# Editing a minibinder against a Phenylobacterium DUF3297 family protein

The target was a DUF3297 family protein from Phenylobacterium.

Target sequence: MSDTPPDRLAISPNSPYYDAACLERGVGVRFKGVEKTNVDEYCVSEGWVRLSVGATVDRKGNAMTVKLQGPVEPYFRDTPEA

Starting minibinder: SPEARVDAIVDEVADPADRRIRRQAKESLRRYVRSEGVVVSREDIERYYRQMRRAARRGERRVDVPLSNGDELSQRPPPAQ

Computed backbone of the complex, before any changes:
């Protein structure tokens, strides 16, 4: 069985879905088959990603985000696909 | 261009007195359409502007605007005054 990240994961320590161990390994996210960067949170079962889309993130972390609906495929970067 | 379309519609629907809200609505919608390569309806642009304005006037910390395509834009509204 493949080692895969959790169903839902967030990078904010204030989120109940924050998981430092998973984030330390490095988590990549493909959305609709395309690698997305700046992913703040995702949920595979609900089918969405939340991206930070501000060119300048303010110091309080209040940049604009967008929640996109679609198929999500997270993976651990320390176990690249063969 | 999709960004020019956003600017024109925001300028048409926005209250001219709301310069800060107008600027932020343009900037936010431009970033979204550029990032995702989508077209945002006039109705969604108008609703986005009005919800941003309302949130700013109420002093809300975040505004969450669902779009007709199922996506949701979320951010801190600008100060009203």
């Amino acid at each position: 069985m493949s080692d895969t990240p959790p169903d839902r994961l967030a990078i904010s320590p204030n989120s109940p879905y924050y998981d430092a161990a998973c984030l330390e390994r490095g988590v990549g996210v493909r959305f609709k088959g395309v690698e997305k960067t700046n992913v703040d949170e995702y949920c595979v079962s609900e089918g969405w990603v939340r991206l930070s889309v501000g060119a300048t993130v303010d110091r309080k972390g209040n940049a604009m985000t967008v929640k996109l609906q679609g198929p999500v495929e997270p993976y651990f970067r320390d176990t690249p696909e063969a | 261009s999709p960004e020019a379309r956003v600017d024109a519609i925001v300028d048409e629907v926005a209250d001219p007195a709301d310069r800060r809200i107008r600027r932020q609505a343009k900037e936010s919608l431009r970033r979204y359409v550029r990032s995702e390569g989508v077209v945002v309806s006039r109705e969604d642009i108008e609703r986005y502007y009005r919800q941003m304005r309302r949130a700013a006037r109420r002093g809300e910390r975040r505004v969450d605007v669902p779009l007709s395509n199922g996506d949701e834009l979320s951010q801190r509204p600008p100060p009203a005054q």

All structures and changes in binding described here came from a computational model, and none was measured.

## Arg76Tyr

Arg76Tyr, in the binder's second strand, gave a lower predicted affinity than the starting sequence. The arginine had rested against target Asn62. The tyrosine lay against target Ala63 instead and formed a backbone hydrogen bond with it. That added bond did not translate into a better result, and the edit was dropped.

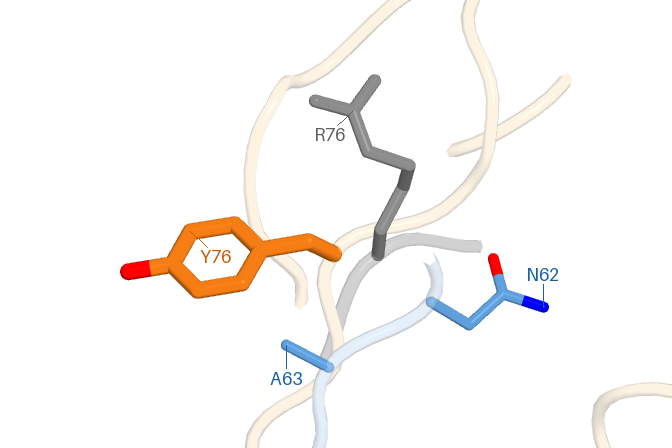
Arg76Tyr beside target Asn62 and Ala63, with the old side chain in gray, the new one in orange and target residues in blue. The close-ups each come from a single predicted structure, whose polar contacts are dashed; a bond that most other predictions lack is treated as absent in the text.

## Gln24Arg

Predicted affinity rose with Gln24Arg, in the binder's second helix. The glutamine had made no consistent contact with the target, whereas the arginine hydrogen-bonded to Asn62 in a target loop. Binder Gln75 also gained a hydrogen bond to that residue's backbone. Arginine is long and ends in a guanidinium group rich in hydrogen-bond donors, which probably let it span the gap. This mutant became the parent sequence, the best so far and the basis for further edits.

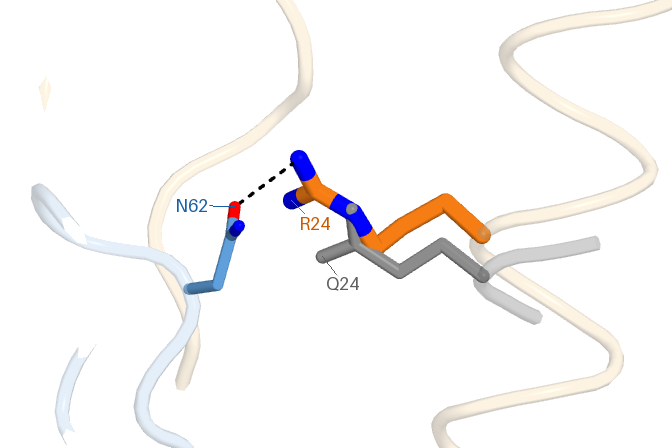
Gln24Arg with target Asn62.

## Glu36Pro

With Glu36Pro in the second helix, predicted affinity fell sharply. The glutamate had formed a salt bridge with target Lys36 and leaned on target Leu68, and proline did neither. Binder Ser28 gained contact with target Met64, but binder Arg24, Arg31 and Gln75 lost their hydrogen bonds to target Asn62. Proline lacks a backbone NH, so it may have distorted the helix as well as removing the charge. Glu36 was retained.

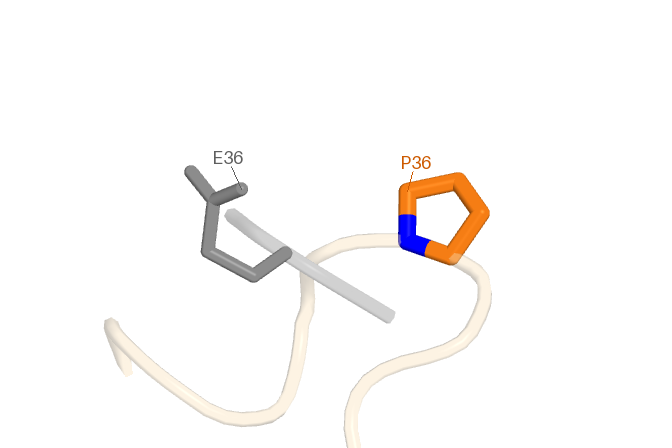
Glu36Pro, with the old binder laid onto the new pose and no target residue near enough to draw.

## Glu72Asp

The second-strand edit Glu72Asp caused a large decrease in predicted affinity. Glu72 had formed a salt bridge with target Arg50 and paired its backbone with target Lys67. The mutant could not be placed reliably on the target, so its contacts were unknown. Aspartate keeps the charge but is shorter and less suited to a β-strand, which might have weakened the pairing. The edit was discarded.

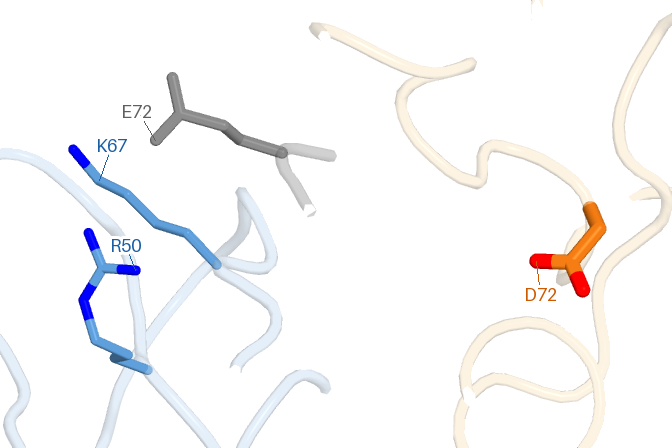
Glu72Asp laid onto the earlier design's pose, with target Arg50 and Lys67.

## Ser35Lys

The Ser35Lys mutant, edited in the second helix, had a lower predicted affinity than the parent sequence. Serine had only grazed target Val53, while lysine made fuller contact with it. Binder Leu73 also gained contact with target Met64, but binder Arg31 lost its hydrogen bond to the target Asn62 backbone. A positive charge near target Lys36 may have been unfavorable, although no such repulsion was identified. The edit was not kept.

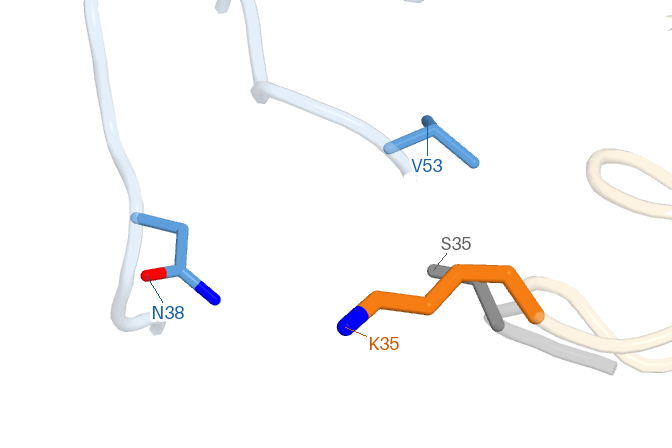
Ser35Lys with target Asn38 and Val53.

## Gly70Gln

Predicted affinity was much lower for Gly70Gln, in the second strand. The glycine had sat at the fringe of target Lys67 and Gln69, and the mutant yielded no trustworthy binding arrangement. Glycine fits tight spaces and adopts backbone angles that other residues resist, and either property could have mattered here. Gly70 stayed.

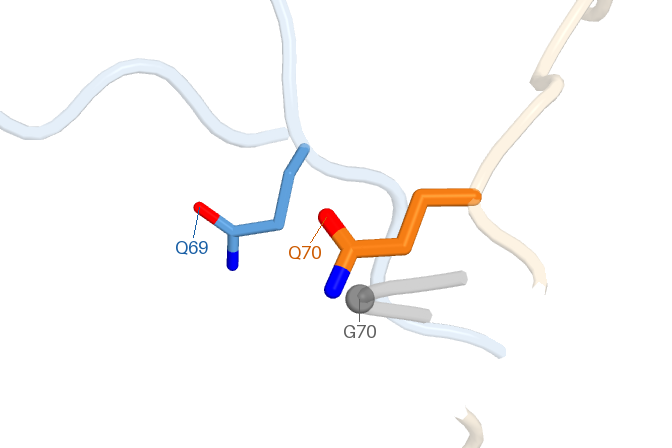
Gly70Gln laid onto the earlier design's pose, with target Gln69.

## Arg24Lys

Arg24Lys decreased predicted affinity steeply. In the parent sequence, this helix arginine had hydrogen-bonded to target Asn62; with lysine, the binder's placement became uncertain. Since both residues are positive, charge alone seemed insufficient, and arginine's longer reach and broad donor group were the likelier assets. Arginine was retained.

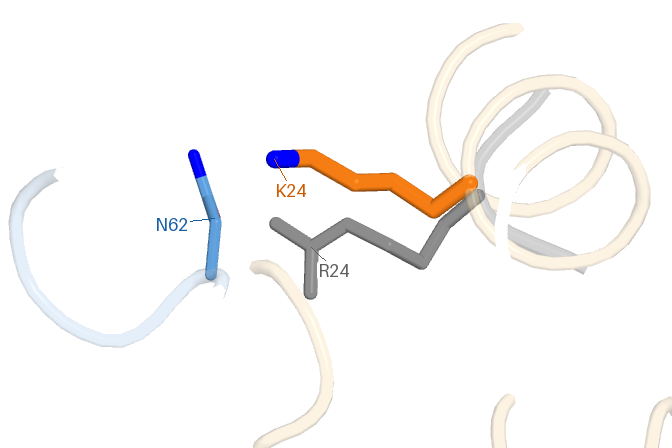
Arg24Lys laid onto the earlier design's pose, with target Asn62.

## Arg24Ile

Putting isoleucine at the same position, Arg24Ile, gave a lower predicted affinity. Isoleucine touched target Asn62 but could not hydrogen-bond through its side chain, and binder Arg31 and Gln75 also lost their bonds to that residue's backbone. New contacts from binder Ser28 to target Met64 and from binder Arg31 to target Gly54 apparently did not compensate. The parent sequence was unchanged.

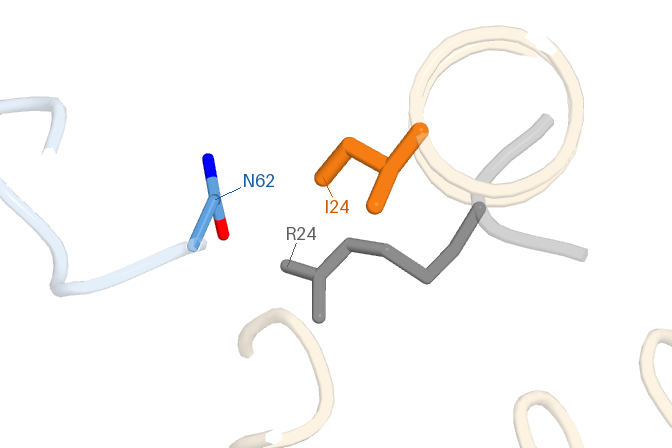
Arg24Ile with target Asn62.

## Ser74His

For Ser74His, in the second strand, predicted affinity decreased. Histidine preserved serine's backbone hydrogen bond with target Thr65 and added side-chain contact with it, while binder Ser28 met target Met64. However, the salt bridge from binder Glu72 to target Arg50 disappeared, as did the bonds from binder Arg24 and Arg31 to target Asn62. The bulkier ring may have shifted the binder, and the edit was dropped.

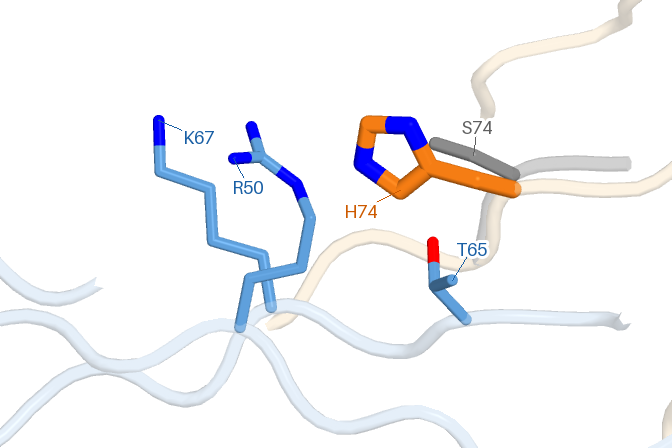
Ser74His with target Arg50, Thr65 and Lys67.

## Ser35Asp, Tyr48Phe and Glu72Ile

Together, Ser35Asp, Tyr48Phe and Glu72Ile increased predicted affinity. In the second helix, Asp35 brushed target Val53, as serine had, and also target Lys36, whose charge it complemented. Position 48, in the third helix, had no lasting target contact before or after. In the second strand, Ile72 gave up the salt bridge to target Arg50 but kept the backbone bond with target Lys67 and now lay against that residue. Isoleucine favors β-strands and can cover the hydrocarbon stem of a lysine.

Elsewhere, binder Ser28 and Leu73 gained contact with target Met64, binder Arg24 and Arg31 lost their bonds to target Asn62, and binder Tyr32 left target Val66. No single edit could be credited, but the Arg50 salt bridge was evidently dispensable in this combination. All three edits entered the parent sequence.

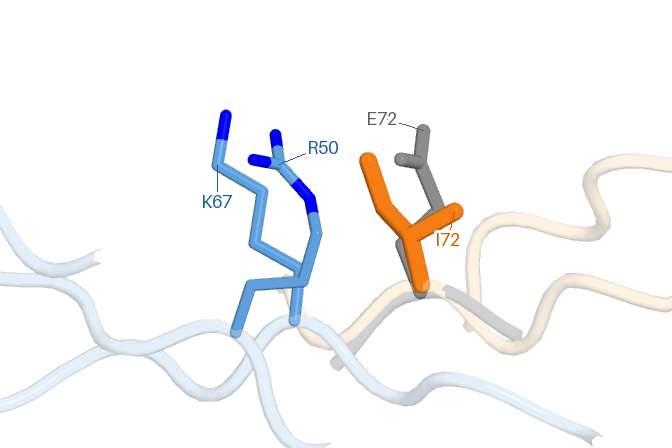
Glu72Ile with target Arg50 and Lys67.

## Leu73Phe

Leu73Phe, in the second strand, brought a large fall in predicted affinity. Both leucine and phenylalanine contacted target Met64 and Val66, so the contacts did not explain the result. The larger, rigid ring may simply have fitted this hydrophobic spot less well. Leucine was kept.

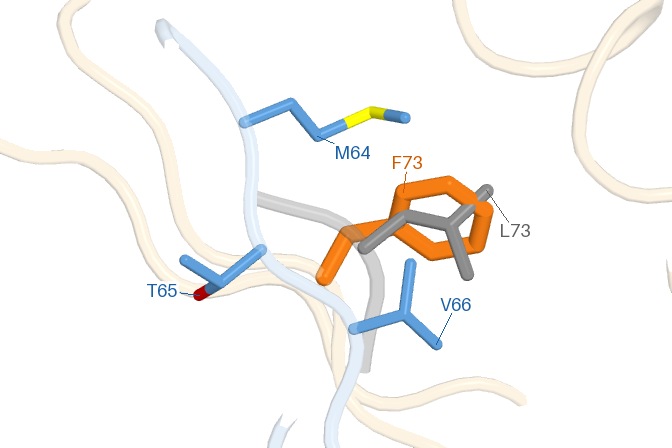
Leu73Phe with target Met64, Thr65 and Val66.

## Arg62Gln

Predicted affinity was essentially unchanged by Arg62Gln, in a binder loop. Neither side chain engaged the target consistently, which fitted the small consequence of removing this charge. The edit was not carried forward.

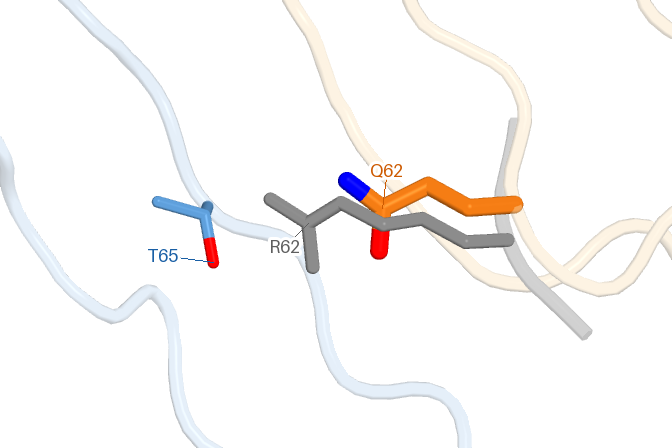
Binder Arg62Gln with target Thr65.

## Ser74Arg

The Ser74Arg mutant had a far lower predicted affinity. The strand's backbone bond with target Thr65 survived, but the new positive side chain came close to target Arg50. Binder Tyr32 regained target Val66, while binder Leu73 lost target Met64. Charge repulsion probably added to the difficulty with bulk that histidine had suggested. Ser74 remained.

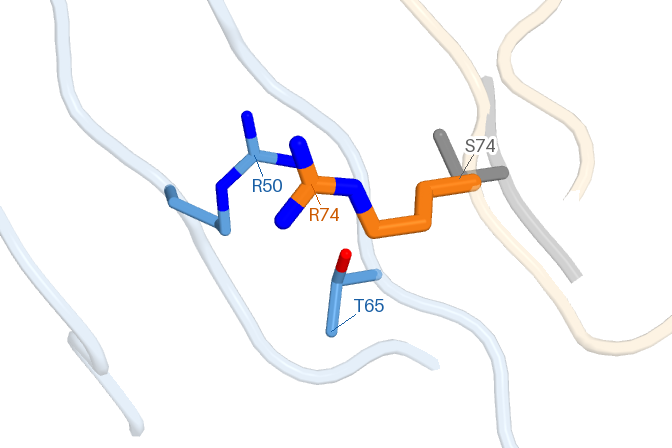
Ser74Arg with target Arg50 and Thr65.

## Ser28Met

With Ser28Met, in the second helix, predicted affinity was higher. Serine had already touched target Met64, and methionine offered that residue a longer, flexible, nonpolar partner. Binder Leu73 and Gln75 lost their contacts with target Met64. Meanwhile, binder Arg24 gained hydrogen bonds to the backbones of target Thr56 and Asn62 and settled against target Asp58. Better hydrophobic contact and a better-seated arginine may both have contributed. This mutant became the parent sequence.

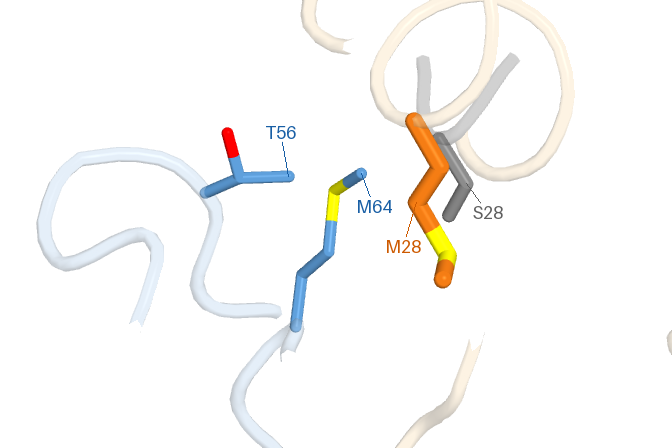
Ser28Met with target Thr56 and Met64.

## Ser74Asn

Predicted affinity fell a long way with Ser74Asn. Asparagine kept the backbone pairing with target Thr65, pressed against that residue and added hydrogen bonds to it and to target Arg50. Binder Gln75 also regained target Met64. These gains did not account for the outcome. Histidine, arginine and asparagine are all larger than serine, so a preference for a small side chain was the simplest shared inference. The edit was discarded.

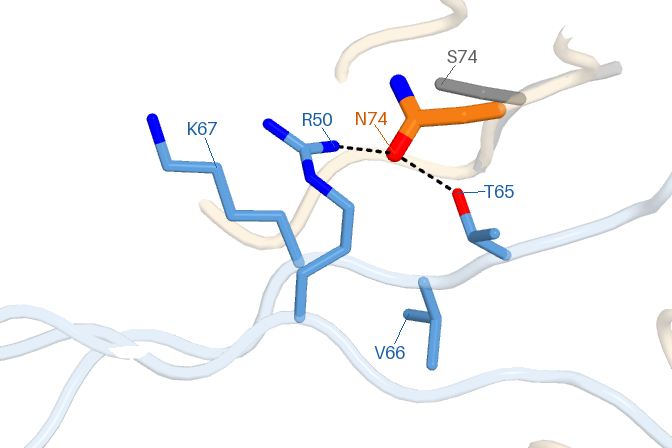
Ser74Asn with target Arg50, Thr65, Val66 and Lys67.

## Arg24Ala

Arg24Ala led to a much lower predicted affinity. The short alanine lost the arginine's hydrogen bonds to the target Thr56 and Asn62 backbones and its contact with target Asp58. Binder Gln75 moved from target Asn62 to Met64, and binder Pro78 lost target Gly61. This suggested that the arginine helped hold the whole target loop against the binder, and it was retained.

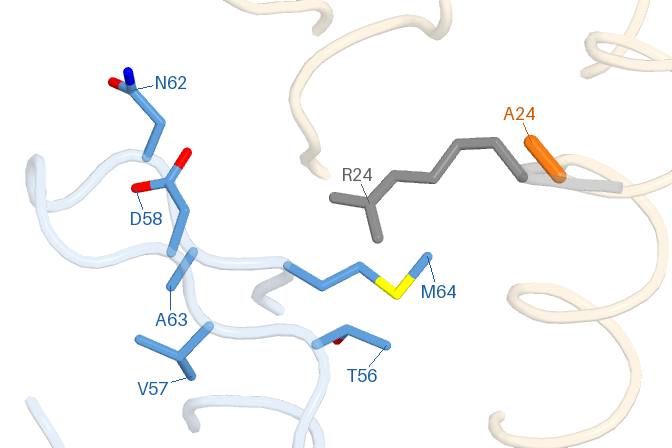
Arg24Ala with target Thr56, Val57, Asp58, Asn62, Ala63 and Met64.

## Pro77Leu

In the binder loop after the second strand, Pro77Leu decreased predicted affinity greatly. Proline had only skimmed target Asn62, and leucine made no persistent contact. Binder Gln75 gained target Met64, but binder Arg24 lost its hold on target Thr56, Asp58 and Asn62. Proline's rigidity may have helped indirectly by shaping the binder near this target loop. The parent sequence kept Pro77.

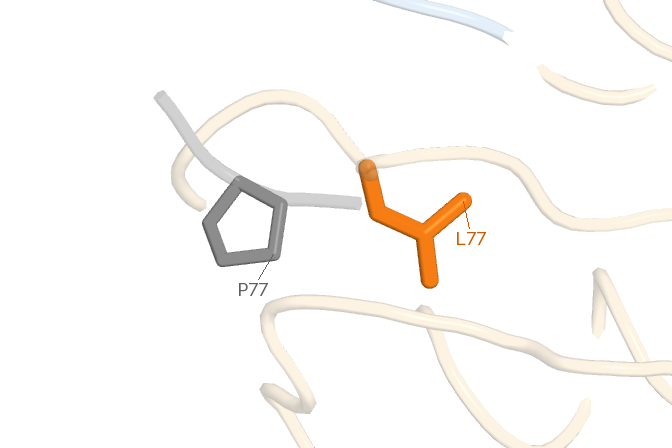
Pro77Leu, with the old binder laid onto the new pose and no target residue within drawing range.

## Gly70Ala, Gln75Leu and Arg76Ile

The second-strand edits Gly70Ala, Gln75Leu and Arg76Ile jointly gave a far lower predicted affinity. In the parent sequence, Gly70 lightly touched target Gln69, Gln75 rested on target Asn62, and Arg76 formed a backbone bond with target Ala63. The mutant's position on the target could not be modelled with confidence. Earlier substitutions at positions 70 and 76 had also been unfavorable, but the loss could not be assigned to any one edit. None was kept.

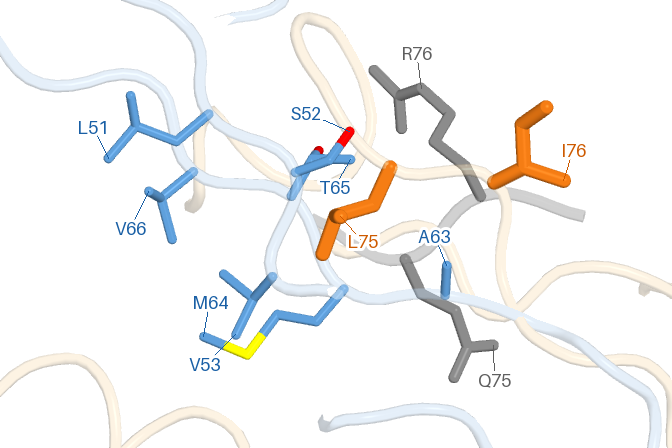
Gln75Leu and Arg76Ile laid onto the earlier design's pose, with target Leu51 to Val53 and Ala63 to Val66.

## Arg31Leu

Predicted affinity decreased sharply for Arg31Leu, in the second helix. Arginine had lain along target Val53 and hydrogen-bonded to target Thr56, whereas leucine made only glancing contact with target Gly54 and Met64. Binder Gln75 gained target Met64, but binder Arg24 lost its contacts with the target loop. The site appeared to need both a hydrocarbon stem and a polar tip, and the edit was dropped.

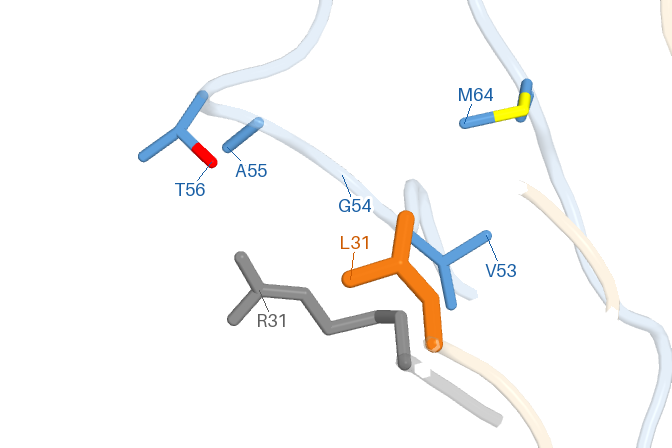
Arg31Leu with target Val53, Gly54, Ala55, Thr56 and Met64.

## The final design

The best design was the Ser28Met mutant, which also carried Gln24Arg, Ser35Asp, Tyr48Phe and Glu72Ile. Its predicted affinity was far higher than that of the starting sequence, and its interface was modelled with confidence.

Final sequence: SPEARVDAIVDEVADPADRRIRRRAKEMLRRYVRDEGVVVSREDIERFYRQMRRAARRGERRVDVPLSNGDILSQRPPPAQ

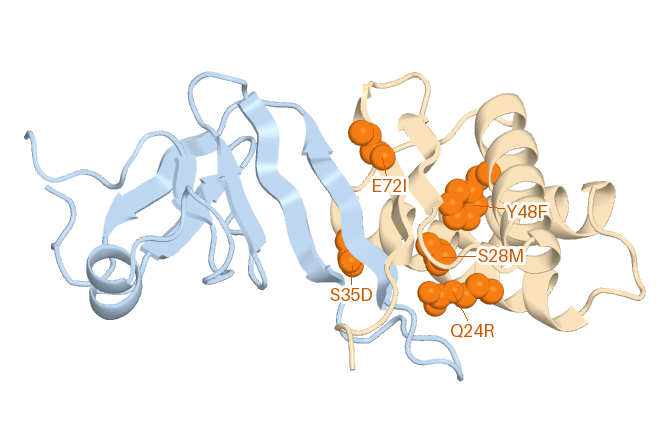
The whole final complex, with the target in pale blue, the binder in pale orange and side chains that differ from the start as orange spheres.

## What the predictions favored against this target

The predictions favored a binder strand paired with the target's Ala63 to Gln69 strand. Binder Ile72, Ser74 and Arg76 made backbone bonds with target Lys67, Thr65 and Ala63, while binder Asp71 contacted target Leu68 and bonded to the Gln69 backbone. The preferred side chains were glycine at 70, leucine at 73, a small serine at 74 and arginine at 76. Isoleucine suited position 72, although it was tested only in combination.

On the binder's second helix, the predictions favored arginine at 24 to reach the backbone of the target's Thr56 to Asn62 loop, and a flexible hydrophobe at 28 against target Met64. They also favored arginine at 31 for target Val53 and Thr56, and glutamate at 36 for target Lys36 and Leu68. Binder Gln75 and Pro78 met target Asn62 and Gly61, with Pro77 apparently supporting that end of the interface.

The predictions argued against replacing either helix arginine or binder Gly70 and Pro77. They also disfavored lysine at 35, proline at 36, aspartate at 72, phenylalanine at 73, tyrosine at 76 and larger residues at 74, including a positive charge beside target Arg50. An extra local contact often came with lower predicted affinity, so the fit of the whole strand and helix appeared to matter more.